# Interface chemistry of a minibinder designed against a bacterial Rieske protein

The target is a bacterial Rieske domain-containing protein.

Target sequence: MPNAAFMFVKLASQSELPAEGEAKEFALGDKVICVANVNGVISAIDNVCLHRGGPLGQGTIEGDKLVCPWHGWQWDPKTGQAAHNPAAKLAIYPLKIENGEVMIEV

Starting minibinder sequence: SLEEELKRAVERLDDEEVIKILAEIREQLLPHDQAKIQEAIDDVKGFIKQEPKLKKKGGMTPEKHRQLKRDFLQAIFEAVLEILREDAEERARQ

Backbone model:
Amino acid sequence: MPNAAFMFVKLASQSELPAEGEAKEFALGDKVICVANVNGVISAIDNVCLHRGGPLGQGTIEGDKLVCPWHGWQWDPKTGQAAHNPAAKLAIYPLKIENGEVMIEV
Amino acid sequence: SLEEELKRAVERLDDEEVIKILAEIREQLLPHDQAKIQEAIDDVKGFIKQEPKLKKKGGMTPEKHRQLKRDFLQAIFEAVLEILREDAEERARQ
């Protein structure tokens, strides 16, 4: 049997995606996924900021970086890397849109 | 006690009072732990500085912002409690 943990699952409908320059939280089972829209590019990353656990999807987009609402750490949502600490990296999730649905590989 | 006063300020979301009480707590601790409390003070000040932009974020209702702030200040409170516990244990060894 193939490992089901590597399948695309529905995260949201396409109409629920964040607008340009915004980020949003999405629940997926016990996880919370942050989805960011930077210049029309949609990225999915872990929602828990590695600094002190702030909820990234409740933060802002400044330039091309996702900004944690707790302490202002900046993250590249496409790579998961912190701007000021390249060793700090969040998990990123492959994302595709099919038939009006946002699918994510977890 | 200052810990009880801190808890009440956190529950009220009174960030300026949280800063004031943290400064009082800081003065009672070993120098290493004073630095940790100063970091918590700076974190609260940083959150306050970001609040205007957070409140303007699309989809940010007043209720959601209050919950974001509540979660943040609760995390501050829990971190400070751990610092206080460790400081007290260290003092007991001296």

All structures and binding effects described here are computed predictions, not measurements.

## Helix 4 and the preceding loop

Trial 1 introduces F72A into helix 4 of the binder, and predicted binding improves greatly. The phenylalanine lies against the target's W70 and H71. Alanine still touches W70, and its backbone now forms a hydrogen bond with H71.

The change extends to helix 3, where the binder's F47 comes to rest on the target's W70 and its D43 trades a hydrogen bond to H71 for one to the target's H51. The binder also gives up the salt bridge from E39 to the target's R52 and the hydrogen bond from K57 to the target's G57 backbone. A plausible inference is that the rigid phenyl ring prevents the two helices from settling around W70 and H71. The F72A variant becomes the current lead.

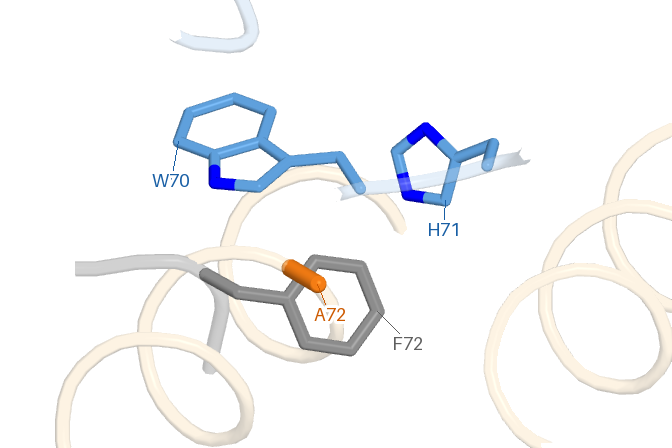
F72A beside the target's W70 and H71, with the old side chain in gray, the new one in orange and target residues in blue. Dashes in these pictures mark polar contacts in a single prediction; the description keeps to bonds found in a majority of the models.

In trial 2, the M60R variant roughly ties with the current lead on predicted affinity. M60, in the binder's loop between helices 3 and 4, has no lasting contact with the target, whereas arginine donates a hydrogen bond to the backbone of the target's Q58. Such a bond may do little more than repay the cost of ordering a flexible side chain and displacing water. Methionine stays.

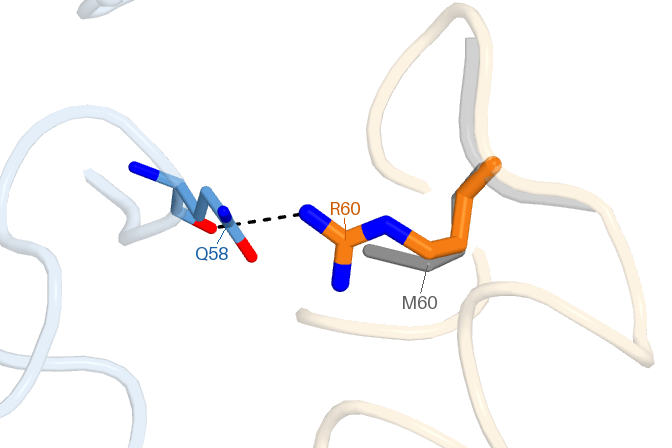
M60R shown with the target's Q58.

Trial 3 makes R70K in helix 4, and the modelled interaction keeps about the strength of the current lead. Neither arginine nor lysine engages the target consistently from this position, and the positive charge is conserved. The mutation is not carried forward.

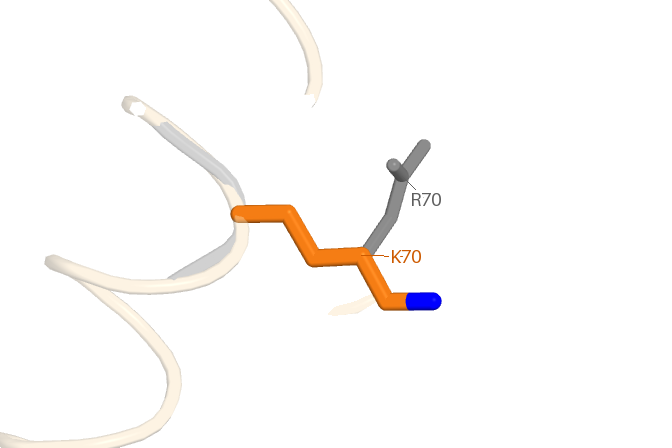
R70K, with no target residue near enough to be drawn.

Once I76L is made in trial 4, the binder is expected to grip the target more loosely than the current lead does. From helix 4, I76 sits against the target's H71, while leucine only grazes H71 and R52. A new contact between the binder's L68 and the target's P55 does not compensate. Since the two side chains are isomers, the likely cause is shape: isoleucine branches nearer the backbone and seems to fill the space beside the histidine ring better. I76 is retained.

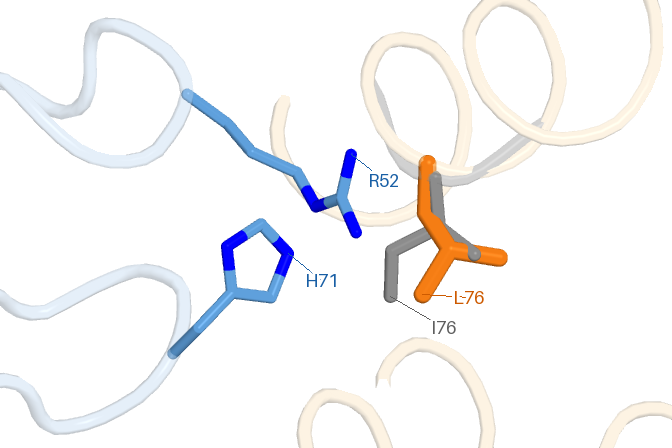
I76L shown with the target's R52 and H71.

## Helix 3 and its neighbours along the target's P69–H71 loop

Trial 5 combines F47N in helix 3 with L68Y in helix 4, and predicted binding worsens sharply. In the current lead, F47 rests on the target's W70, and L68 covers both P69 and W70. Asparagine instead forms a hydrogen bond with the W70 backbone, while tyrosine lies against the target's Q58 and hydrogen-bonds to it. The binder's Q50 also loses its packing against P69 and its bonds to the backbone of the target's C68 and P69, and now touches the target's G72.

The new polar contacts appear to be a poor exchange for burying the proline and tryptophan rings under nonpolar side chains. The loss cannot be assigned to either mutation alone, and both are discarded.

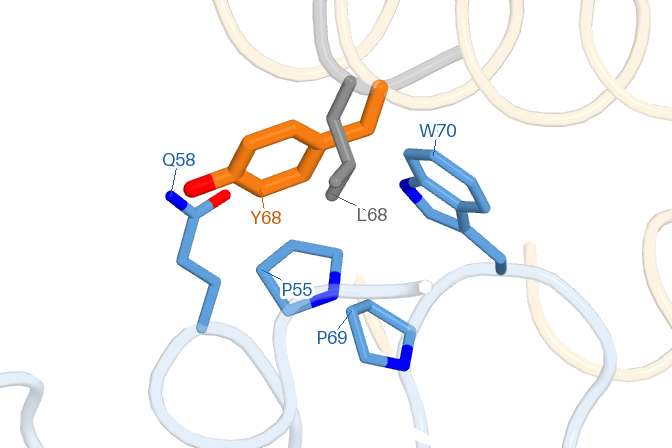
L68Y shown with the target's P55, Q58, P69 and W70.

In trial 6, the variant carrying G46N and G58K wins on predicted affinity against the current lead. G46 in helix 3 scarcely reaches the target's H71, but asparagine lies against that residue and forms a hydrogen bond with its backbone. In the binder's loop, G58 has no persistent partner, and lysine makes only a glancing contact with the target's E22.

The contacts suggest that a gap beside H71 is filled, and replacing a helical glycine may also steady helix 3. The lysine could add some attraction to the nearby glutamate, however, and no variant separates these effects. Both mutations enter the current lead.

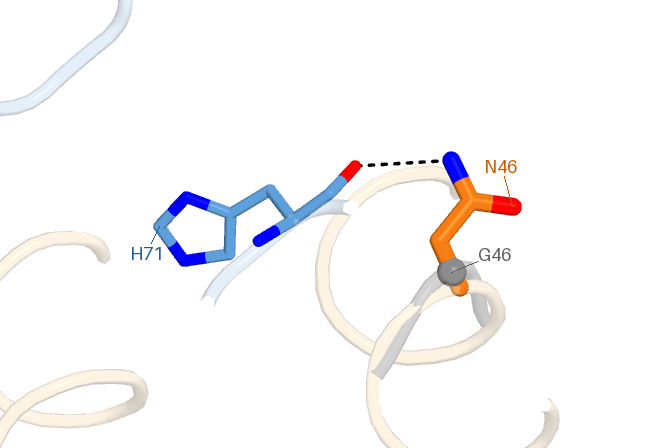
G46N shown with the target's H71.

## Helices 2 to 4 and the loop beside the target's Q58

Trial 7 repeats R70K on this new background, and the computed interaction is about as strong as that of the current lead. As before, neither side chain at the binder's position 70 finds a regular partner on the target, so arginine remains.

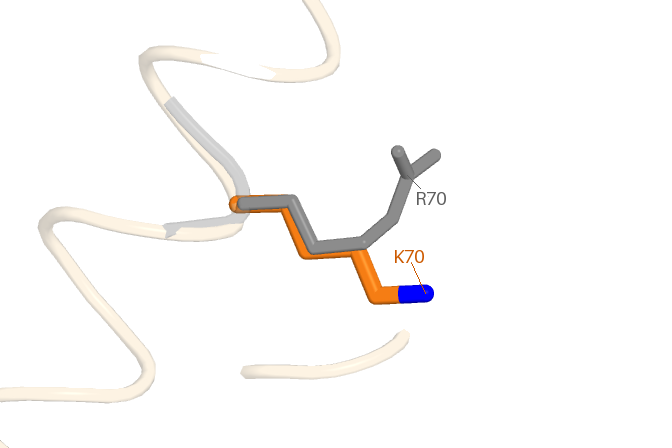
R70K in the binder, with no target residue within drawing range.

With E27G in trial 8, the binder is predicted to hold the target about as tightly as the current lead does. This helix 2 position makes no sustained contact as either glutamate or glycine. Glycine generally destabilizes helices, but any such cost is not evident in the binding prediction. E27 is kept.

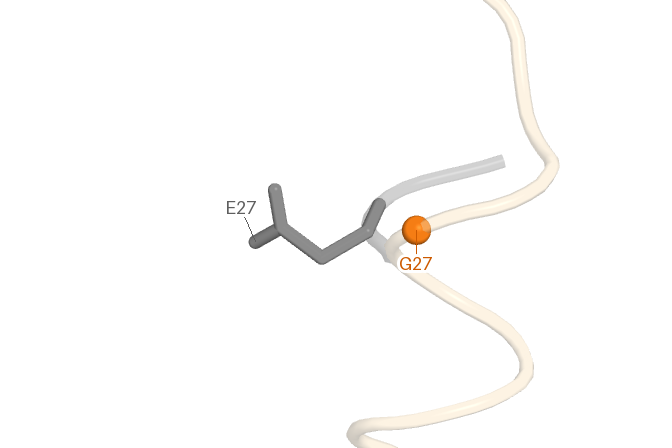
E27G, with no target residue close enough to appear.

Trial 9 returns to M60R, and predicted binding holds level. The loop methionine again has no stable contact, and arginine again reaches the backbone of the target's Q58. The hydrogen bond is thus reproducible in the models, now with the binder's K58 nearby, but it brings no clear advantage and the current lead is unchanged.

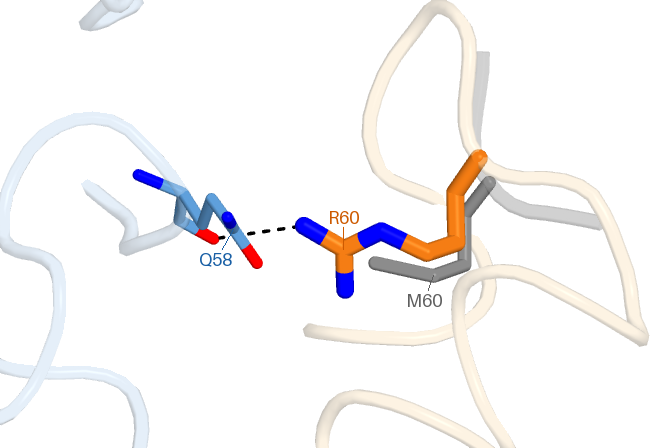
M60R beside the target's Q58.

Against the current lead, the K45R variant of trial 10 is about even on predicted affinity. Although it adjoins the binder's N46 in helix 3, position 45 does not engage the target with either side chain. Successive helical residues point roughly 100 degrees apart, so neighbours in sequence can have quite different surroundings. Lysine stays.

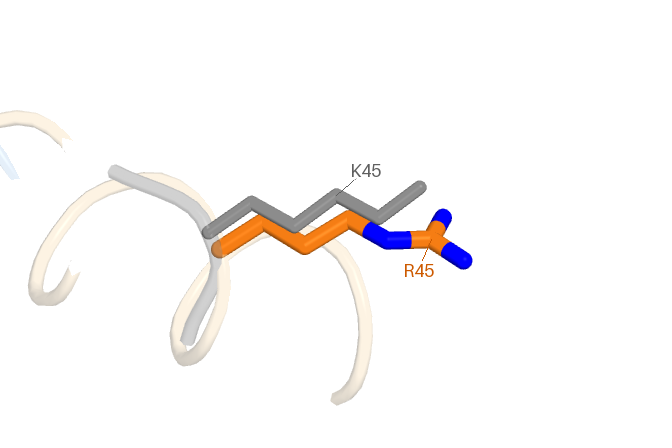
K45R, with no target residue near enough to be shown.

Trial 11 places E17A in helix 2, and the interaction retains roughly the modelled strength of the current lead. The glutamate has no dependable target contact to lose, and alanine creates none. The mutation is not adopted.

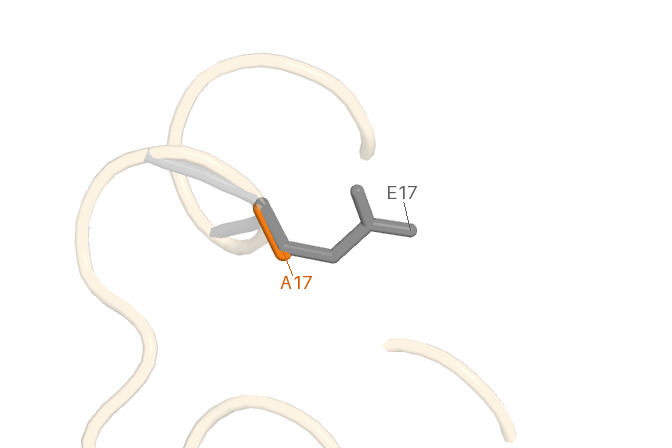
E17A, with no target residue in drawing range.

Once E16Q and M60R are made together in trial 12, the expected grip on the target is much like that of the current lead. Position 16 in helix 2 stays out of regular contact as either acid or amide. At position 60, arginine once more supplies the bond to the target's Q58 backbone that methionine lacks. The result agrees with the trials of M60R alone, and neither mutation is kept.

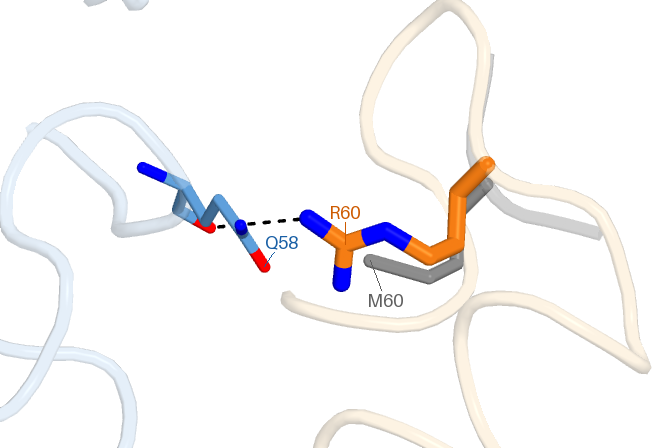
M60R, from the paired mutations, shown with the target's Q58.

## The face toward the target's H51 and R52, and other helical positions

Trial 13 tests D43L in helix 3, and predicted binding deteriorates greatly. D43 lies against the target's H51 and H71, hydrogen-bonds to H51 and forms a salt bridge with R52. Leucine preserves the contact with both histidines but can make neither polar interaction. Elsewhere, the binder's K57 regains its bond to the target's G57 backbone and L68 meets the target's P55, without making up the loss.

Because packing survives while predicted affinity falls, the value of this position probably lies in the carboxylate, which complements both a positive arginine and a polar histidine. D43 is retained.

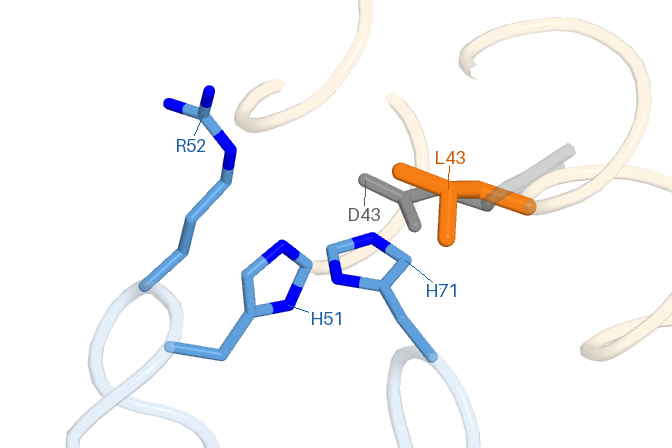
D43L shown with the target's H51, R52 and H71.

In trial 14, the variant with K20A and H65F approximately matches the current lead on predicted affinity. Position 20 in helix 2 and position 65 in helix 4 lack consistent target contacts both before and after mutation, so the new phenyl ring apparently finds no target surface to cover. Both mutations are set aside.

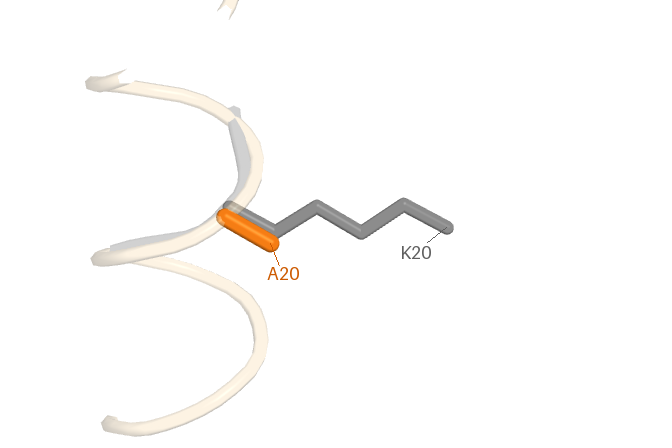
K20A, with no target residue close enough to be drawn.

Trial 15 pairs D43Q with L54F, both in helix 3, and the modelled interaction is far weaker than that of the current lead. Before the change, D43 engages the target's H51, R52 and H71, and L54 rests against its P69. The variant cannot be placed reliably on the target, so no new contacts are available to explain the result. Loss of the negative charge would be consistent with D43L, but a bulky ring beside P69 could also contribute. Neither mutation is carried forward.

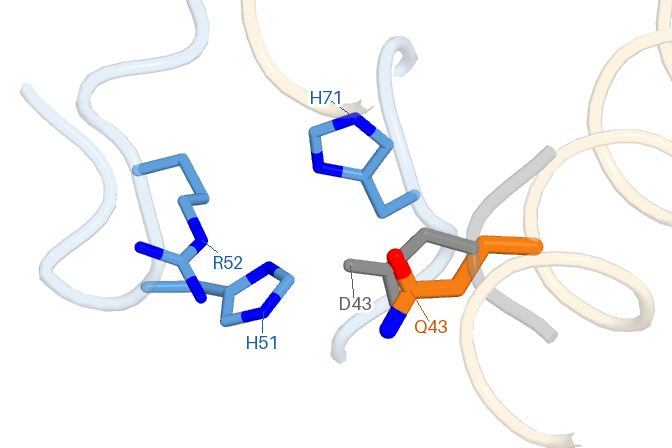
D43Q shown with the target's H51, R52 and H71.

With H32D in trial 16, the binder is expected to grip about as firmly as the current lead. Position 32 lies early in helix 3, where neither histidine nor aspartate maintains contact with the target. Comparison with D43 suggests that a carboxylate on this helix matters when it has a partner within reach. H32 stays.

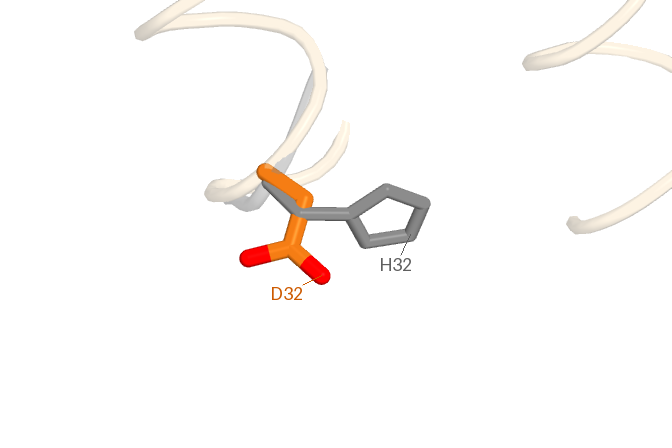
H32D, with no target residue near enough to appear.

## Helix 4 opposite the target's W70 and H71

Trial 17 introduces A72Q, and predicted binding improves over the current lead. Alanine touches the target's W70 and bonds to H71 through its own backbone, whereas glutamine lies along both residues and also hydrogen-bonds to H71. Nearby, the binder's Q50 gains a bond to the W70 backbone, L68 reaches the target's P55, and I76 meets the target's R52. The binder's N46 loses its bond to the H71 backbone but still rests against that residue.

Small size alone therefore cannot be what position 72 requires. Alanine outperforms phenylalanine, and on a later background glutamine outperforms alanine, which suggests that a slender, flexible, polar side chain can follow a surface that accommodates a rigid ring poorly. A72Q is kept.

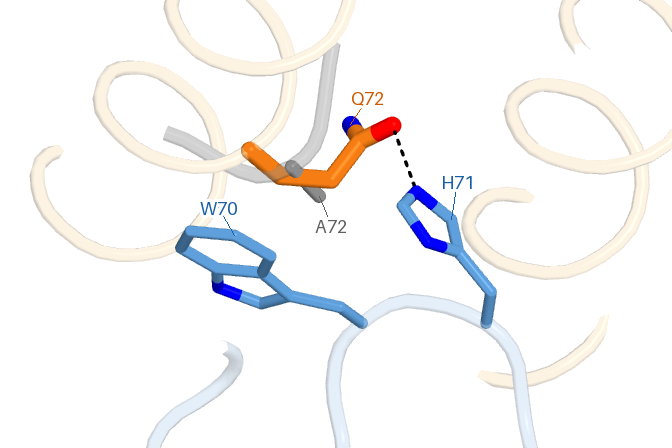
A72Q shown with the target's W70 and H71.

## The interface as a whole

The best design overall differs from the start by G46N, G58K and F72Q, the last reached by way of alanine. It is predicted to bind far better than the starting design, and its interface is modelled with confidence.

Final sequence: SLEEELKRAVERLDDEEVIKILAEIREQLLPHDQAKIQEAIDDVKNFIKQEPKLKKKKGMTPEKHRQLKRDQLQAIFEAVLEILREDAEERARQ

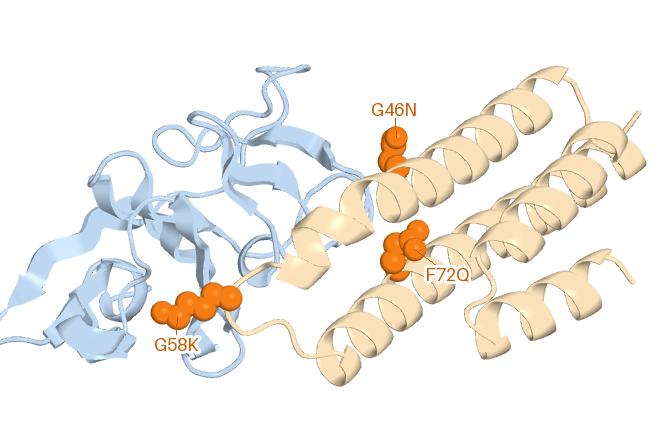
The final complex, with the target in pale blue, the binder in pale orange and the side chains that differ from the start as orange spheres.

The predictions favor a binder whose helices 3 and 4 enclose the target's P69, W70 and H71. Around P69 and W70 they favor mainly nonpolar cover, supplied by the binder's F47, L54, L68 and A75, with its D71 also lying against the tryptophan. Around the target's H51, R52 and H71 they favor aspartate at binder position 43, glutamine at 72 and isoleucine at 76. Asparagine at 46 is supported only in combination with lysine at 58.

The modelled interface is completed by the binder's Q50, which bonds to the target backbone from C68 to W70, by K53, which pairs with the target's E62, and by K57, which bonds to the backbone of the target's A23. None of these binder residues is tested by mutation.

The predictions argue against removing the carboxylate at 43, restoring phenylalanine at 72, substituting leucine at 76, or making positions 47 and 68 more polar together. They show little benefit from the mutations tried outside the interface or from an extra hydrogen bond at position 60, and instead favor side chains that match the shape and polarity of the target's H51–R52 and P69–H71 loops.